Client: The target is a DUF2384 domain-containing protein from Balneolaceae.

Target sequence: MSNKKDQTYPTRTGEEHSFKAEEPFISWDLAKAASVVHTGIHTTILQTIQNRLNISRLELSELLLVSPRTLDRRKKEELLPADESERSYRVARLTDLAAEVTGSMEKASEWFKKSNYALGNKTPLEMMRTEPGARLVERTLNQIRHGIPV

Starting minibinder: SRAELEARIEELEDEIVRYIVERALEGGISFIELIEESIERVRRSSELSEEIKRELIEMLEELREAARAI

Structure prediction before any mutation:
Amino acid sequence: MSNKKDQTYPTRTGEEHSFKAEEPFISWDLAKAASVVHTGIHTTILQTIQNRLNISRLELSELLLVSPRTLDRRKKEELLPADESERSYRVARLTDLAAEVTGSMEKASEWFKKSNYALGNKTPLEMMRTEPGARLVERTLNQIRHGIPV
Amino acid sequence: SRAELEARIEELEDEIVRYIVERALEGGISFIELIEESIERVRRSSELSEEIKRELIEMLEELREAARAI
């Protein structure tokens, strides 16, 4: 078994850690996820989320509940504060789940942007802005995974 | 200190964004209207220093312009 535990959070490009495989966020065990979130996730997760969802700076700031200026500052720092780390982790994990359910990250991105009947005709993207909304998005993805039409 | 001032401005900016996002999701008032109300509330505050007001209004104006572009 490869030693993948030292790749439990996003890192820069591959030049520092190219010899280590990165695991998807959804595969993190809960104890490790809690520890990394508490300590702070590396700020590269911001670009990962923005690229995966193909969203604007404003949309990213809305997901993380920080101003666009705070977002710009975080990109120049190494680690996110704990609350921003938790929100970033939750979003990133849901993108992993959506990619699994829809078949690709590209299809996941489109799914997040379309109104969804199960979410009261709001988009999954806008629902993820709050913790209860993110729980509903996860429930919807799990329903699709188990063959329930939504 | 300067670091404490910047941390306070960041905290206030983030609190304002959180309020606007959460209140807009409740409905009845648009994202743009909430930004404009927030600008007015900051301008009228007797508790905020002029420097903090300037920074908060600048952030809110950026947010408004970005929201209008959508």

Consultant: All structures and effects on binding discussed here are computed predictions, not laboratory measurements.

Client: What happens with Phe31Leu in the binder's second helix and Glu55Met in its third?

Consultant: Predicted affinity decreases. Neither this candidate nor the starting design can be placed reliably on the target, so contacts cannot explain the difference. The start remains the running best.

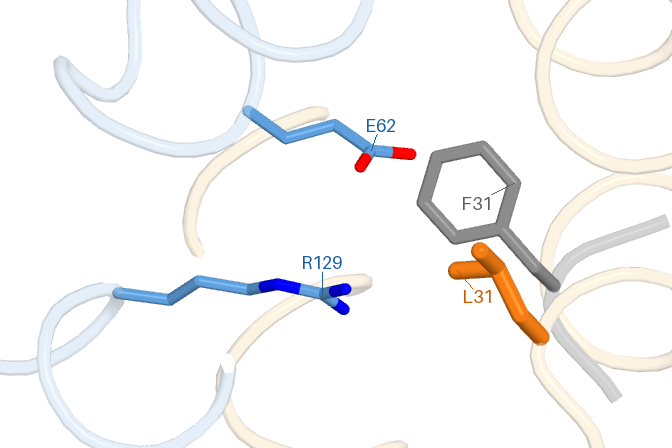
Phe31Leu beside target Glu62 and Arg129, with the old side chain gray, the new one orange and target residues blue. These views use one predicted model apiece and draw its polar contacts as dashes; a bond that most other predictions lack is treated as absent in the text.

Client: What about Glu10Arg in the first helix with Glu58Lys in the third?

Consultant: The pair is predicted to be harmful. Two negative charges become positive, but the binding position remains uncertain, so I cannot tie the loss to particular target residues.

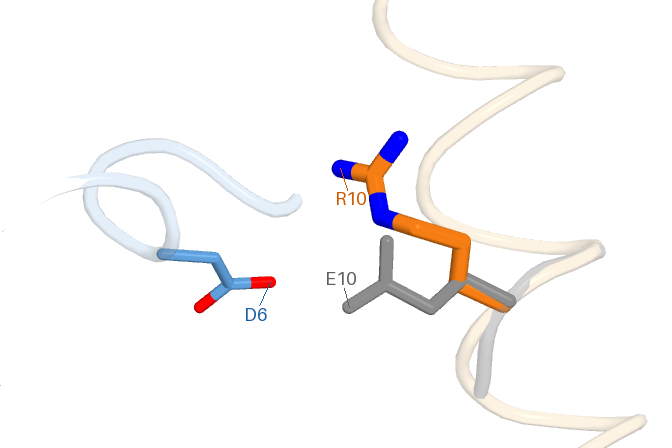
Glu10Arg near target Asp6, with the old binder overlaid on the new pose.

Client: And Glu13Asn with Glu58Ser, in those same helices?

Consultant: Predicted affinity decreases. Both acids give way to shorter, neutral polar residues, with no dependable interface to interpret.

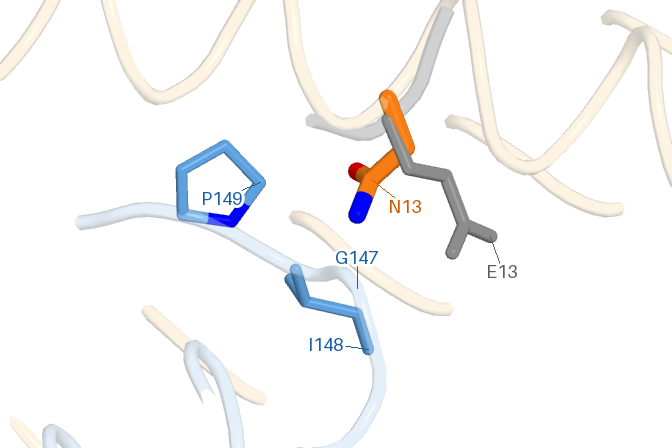
Glu13Asn near target Gly147, Ile148 and Pro149, with the old binder overlaid on the new pose.

Client: How do Glu22Ser in the first helix and Glu55Val in the third fare?

Consultant: They are predicted to be harmful together. Serine and valine remove charge and favor helices less than glutamate does, but the placement is too doubtful to establish a cause.

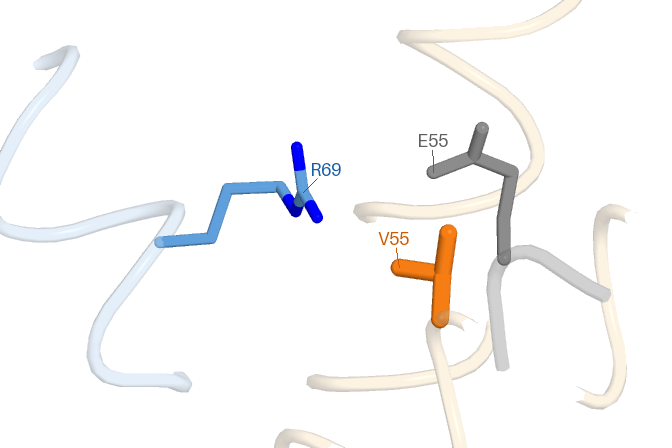
Glu55Val beside target Arg69.

Client: Suppose the first helix takes Val21Ala and Leu25Tyr.

Consultant: Predicted affinity goes down. One side chain shrinks and its neighbor a turn away becomes aromatic, yet the binder still finds no well-defined site.

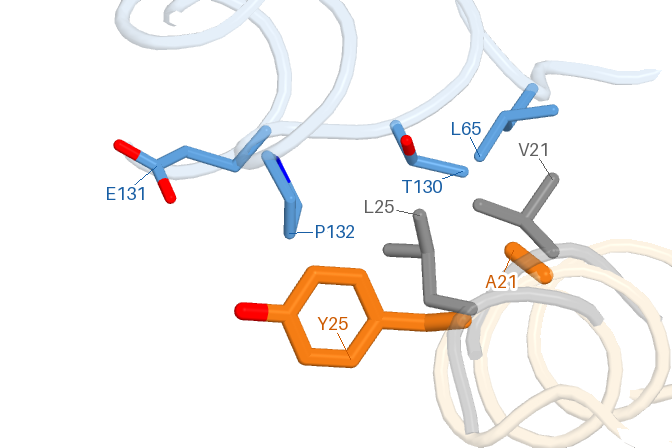
Leu25Tyr and Val21Ala near target Leu65, Thr130, Glu131 and Pro132, with the old binder overlaid on the new pose.

Client: What does Val21Ile do alongside Glu62Ile in the third helix?

Consultant: That combination is predicted to be harmful. It adds hydrophobic bulk, but produces no trustworthy contacts to explain the result.

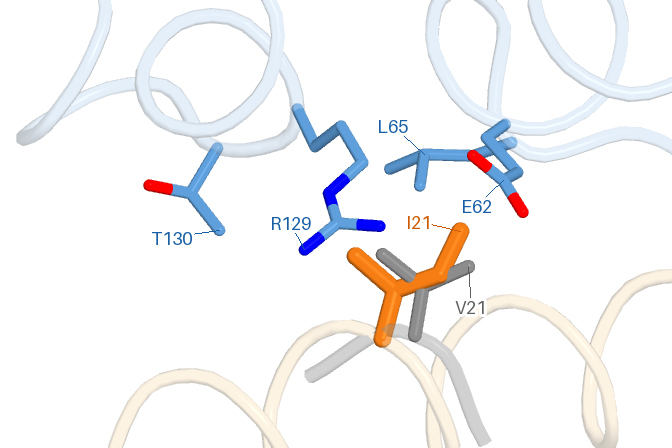
Val21Ile among target Glu62, Leu65, Arg129 and Thr130.

Client: And Val17Ile with Glu22Phe, both in the first helix?

Consultant: Predicted affinity decreases. The helix becomes greasier while its placement stays unresolved, and the starting design is still the running best.

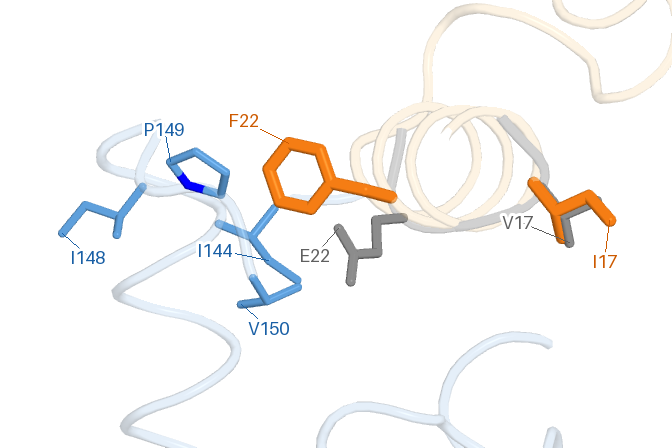
Val17Ile and Glu22Phe near target Ile144, Ile148, Pro149 and Val150, with the old binder overlaid on the new pose.

Client: How about Leu25Trp in the first helix and Phe31Lys in the second?

Consultant: Predicted affinity increases greatly, and a credible interface emerges where there was none. Binder Trp25 rests against target Met127 and Thr130, while binder Lys31 forms a salt bridge with target Glu62, despite lying near the similarly charged target Arg129. A broad ring and a complementary charge plausibly anchor the binder together, though their contributions cannot be separated. Both carry forward in the new running best.

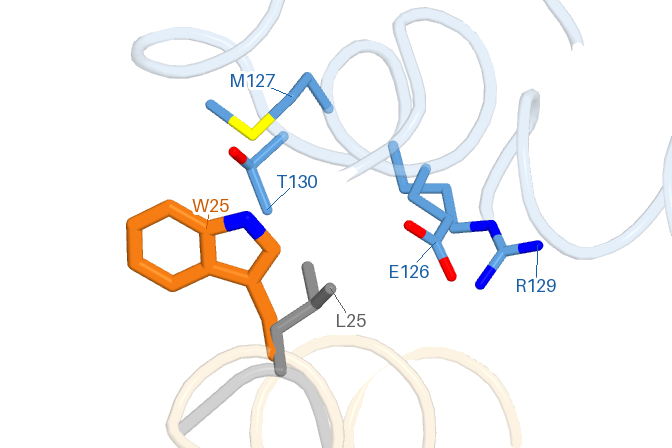
Leu25Trp beside target Glu126, Met127, Arg129 and Thr130.

Client: From there, what do Glu10Asp and Glu55Ser do?

Consultant: They are predicted to be harmful. Binder Glu10 lies against target Thr70 and Arg73 and pairs with Arg73 and Arg74; the shorter aspartate pairs with Arg69 and Arg73 but loses the packing. Binder Ser55 offers target Arg69 a hydrogen bond in place of a salt bridge, and binder Glu58 and Glu62 also lose their bridges to it. This basic patch may prefer longer acids.

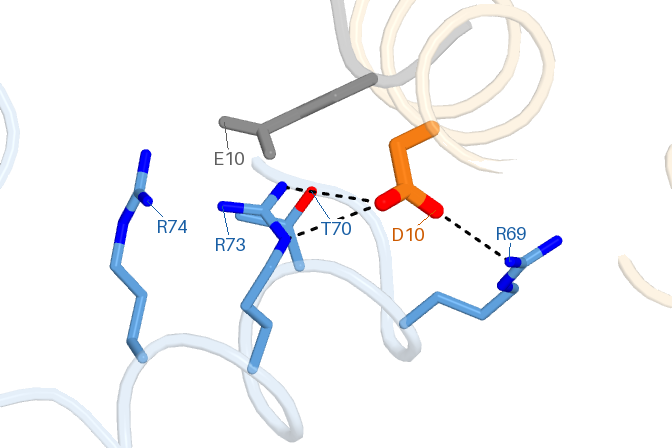
Glu10Asp beside target Arg69, Thr70, Arg73 and Arg74.

Client: What comes of Asp14Gly in the first helix with Glu62Lys?

Consultant: Predicted affinity decreases. Binder Asp14 nestles against target Val66 and Thr70, hydrogen bonding to Thr70 and the backbone of Ser67; glycine only grazes Ser67 and may loosen the helix. Binder Lys62 gives up the salt bridge to target Arg69 and just brushes target Leu58. Either loss could matter.

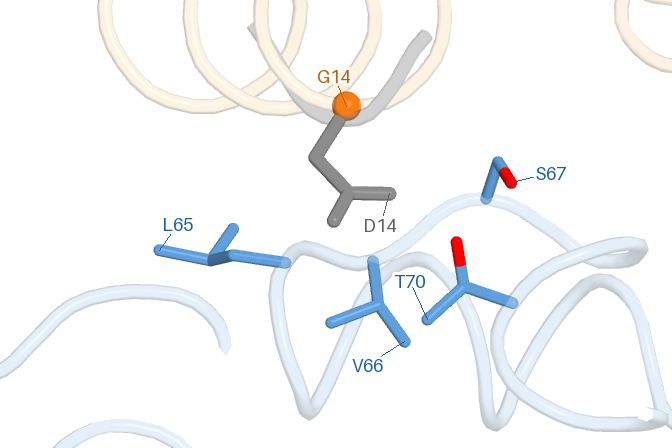
Asp14Gly beside target Leu65, Val66, Ser67 and Thr70.

Client: And Glu13Gln with Met59Glu in the third helix?

Consultant: This pair is predicted to be harmless, with essentially no change, so the running best stays. Glutamine at binder position 13 loses a hydrogen bond to target Ser67 and salt bridges to Arg69 and Arg73. Binder Glu59 gives up methionine's packing with target Ser67, but stays against Arg69 and hydrogen bonds to its backbone. The changes may offset each other, or those bridges may contribute little.

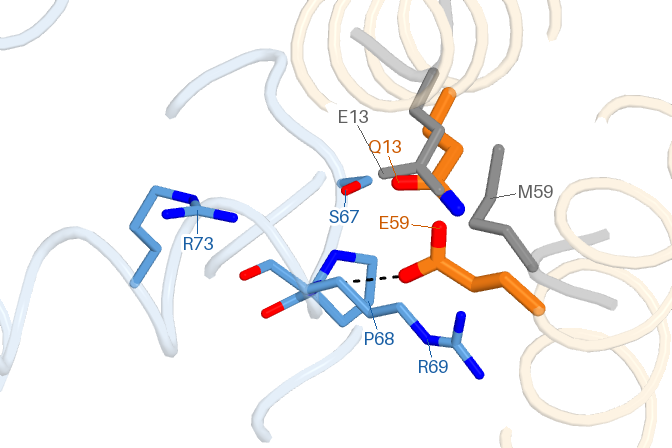
Met59Glu and Glu13Gln around target Ser67, Pro68, Arg69 and Arg73.

Client: What if the first helix takes Asp14Tyr and Val21Trp?

Consultant: Predicted affinity decreases sharply, and the binder no longer docks convincingly. Tyrosine replaces the aspartate that hydrogen bonds to target Ser67 and Thr70, and tryptophan replaces a valine tucked against target Glu62, Leu65 and Arg129. Large rings may not fit where this helix lies close to the target.

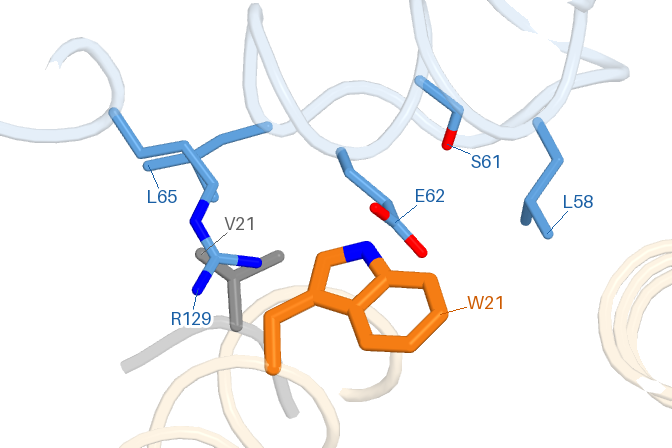
Val21Trp among target Leu58, Ser61, Glu62, Leu65 and Arg129.

Client: How do Met59Gln and Leu63Val in the third helix turn out?

Consultant: They are predicted to be very harmful. Binder Gln59 loses methionine's contact with target Ser67, though it still touches Arg69 and adds a hydrogen bond there. Binder Val63 keeps leucine's contact with target Pro68 but no longer reaches Leu58. Binder Glu58 and Glu62 also lose their bridges to target Arg69. Since position 59 tolerates glutamate in another pairing, I suspect the smaller side chain at 63, without proof.

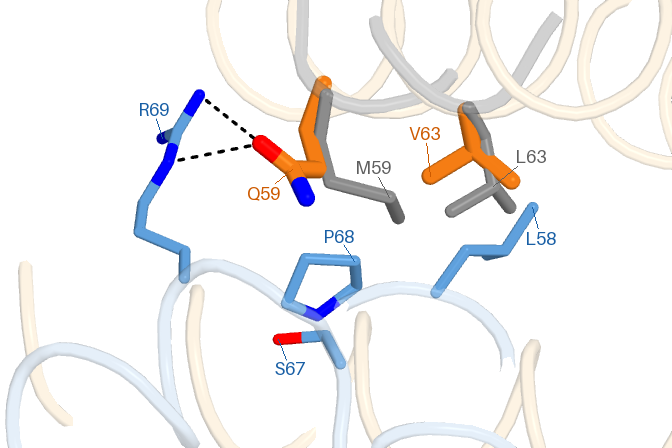
Met59Gln and Leu63Val near target Leu58, Ser67, Pro68 and Arg69.

Client: What about Glu10Tyr with Val21Asp?

Consultant: Predicted affinity decreases steeply, and the placement becomes unreliable. Tyrosine cannot reproduce binder Glu10's salt bridges to target Arg73 and Arg74. Aspartate puts a negative charge where binder Val21 meets target Leu65 and the acidic Glu62, probably a poor setting for it.

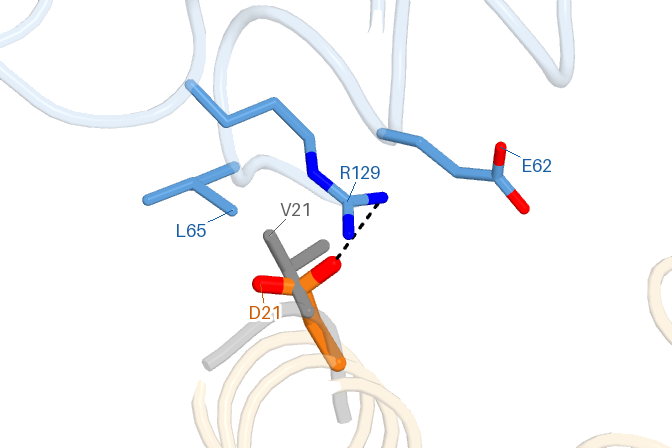
Val21Asp beside target Glu62, Leu65 and Arg129.

Client: And Glu62Ser with Leu63Trp?

Consultant: The pair is predicted to be helpful and becomes the running best. Binder Ser62 surrenders the salt bridge to target Arg69 and only skims Leu58. At binder position 63, tryptophan keeps leucine's contact with target Leu58, trades Pro68 for Glu62, and hydrogen bonds to that glutamate. Binder Ile9, Glu10 and Glu13 also settle against target Arg69. A ring that both packs and donates a hydrogen bond is a plausible source of the gain, but serine may share the credit.

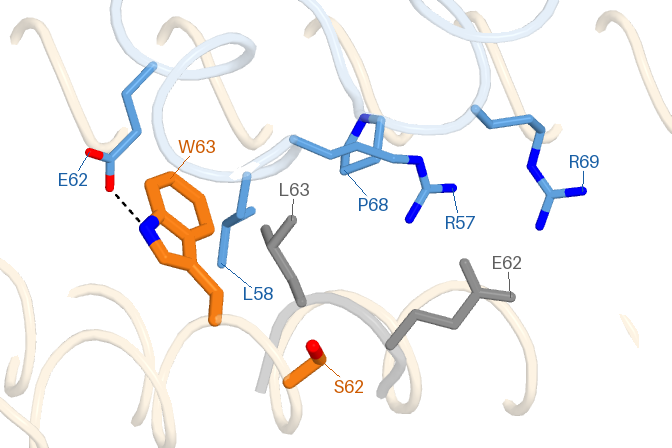
Leu63Trp and Glu62Ser near target Arg57, Leu58, Glu62, Pro68 and Arg69.

Client: On that design, what do Glu13Ala and Asp14Ala do?

Consultant: Predicted affinity decreases greatly. Binder Glu13 loses its hydrogen bond to target Ser67 and its salt bridge to Arg69, while binder Asp14 loses its hydrogen bonds to target Ser67 and Thr70. The alanines make only glancing contact, and binder Val17 comes away from target Val66. Given the earlier tolerance of Gln13, Asp14 may be the greater loss.

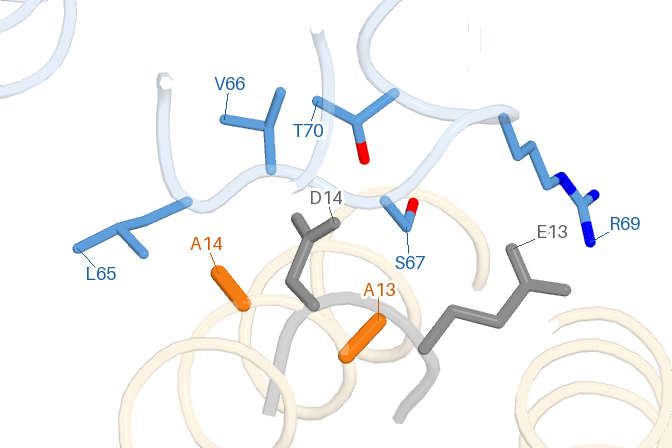
Asp14Ala and Glu13Ala near target Leu65, Val66, Ser67, Arg69 and Thr70.

Client: How does Glu13Phe fare with Ser62Asp?

Consultant: The combination is predicted to be strongly harmful, leaving no dependable binding position. Phenylalanine cannot make binder Glu13's polar contacts with target Ser67 and Arg69, and may crowd them. Aspartate adds charge where binder Ser62 lightly meets target Leu58. Neither can be blamed alone.

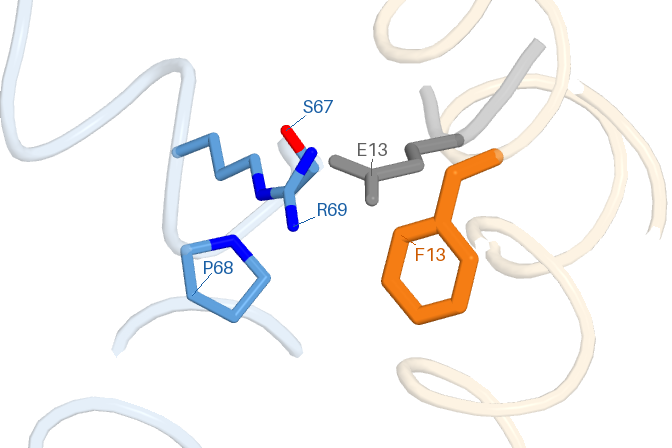
Glu13Phe beside target Ser67, Pro68 and Arg69.

Client: What about Lys31Leu with Ser62Glu?

Consultant: Predicted affinity decreases by a large margin. Binder Leu31 loses lysine's salt bridge to target Glu62 and hardly contacts it or Arg129. Binder Glu62 gains a bridge to target Arg57 and packs against Leu58, yet the candidate still suffers. An earlier running best accommodates glutamate there, which points toward the missing lysine, although that design lacks Trp63.

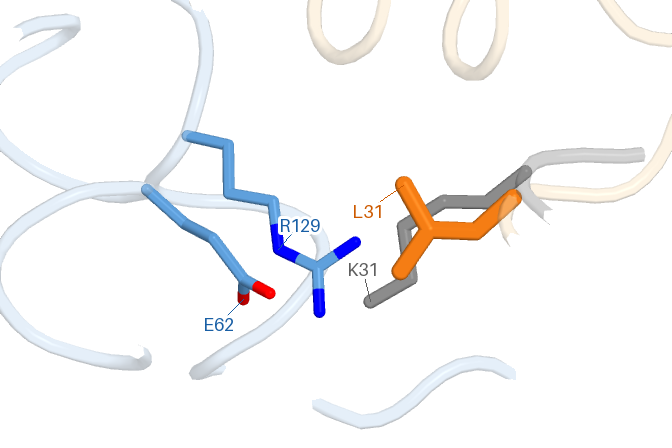
Lys31Leu beside target Glu62 and Arg129.

Client: Which design comes out best overall?

Consultant: The one carrying Leu25Trp, Phe31Lys, Glu62Ser and Leu63Trp. Its predicted affinity is far above the start's, and its modelled interface is confident.

Final sequence: SRAELEARIEELEDEIVRYIVERAWEGGISKIELIEESIERVRRSSELSEEIKRELIEMLESWREAARAI

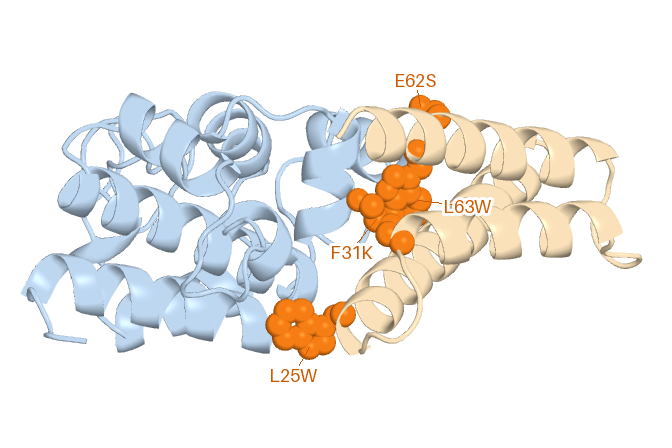
The final complex, with the target pale blue, the binder pale orange and side chains that differ from the start as orange spheres.

Client: So what does this target want from a binder?

Consultant: The predictions favor a first helix that runs from acidic to hydrophobic. Binder Glu10 and Glu13 pair with target Arg73 and Arg69, and Asp14 hydrogen bonds to target Ser67 and Thr70. Compact binder Val17 and Val21 cover the target loop around Leu65, and Trp25 spreads across target Met127, Thr130, Pro132 and Gly133.

From the other helices, they favor binder Lys31 and Trp63 both engaging target Glu62, with Trp63 also covering Leu58 and a small serine beside it at 62. Binder Glu55 pairs with target Arg69, and Met59 rests on target Pro68.

They disfavor stripping the polar side chains from binder positions 13 and 14, aromatic rings at 10, 13 or 14, bulk or charge at 21, leucine at 31 and a smaller residue at 63. Because every candidate carries paired mutations, these preferences for individual positions remain inferences.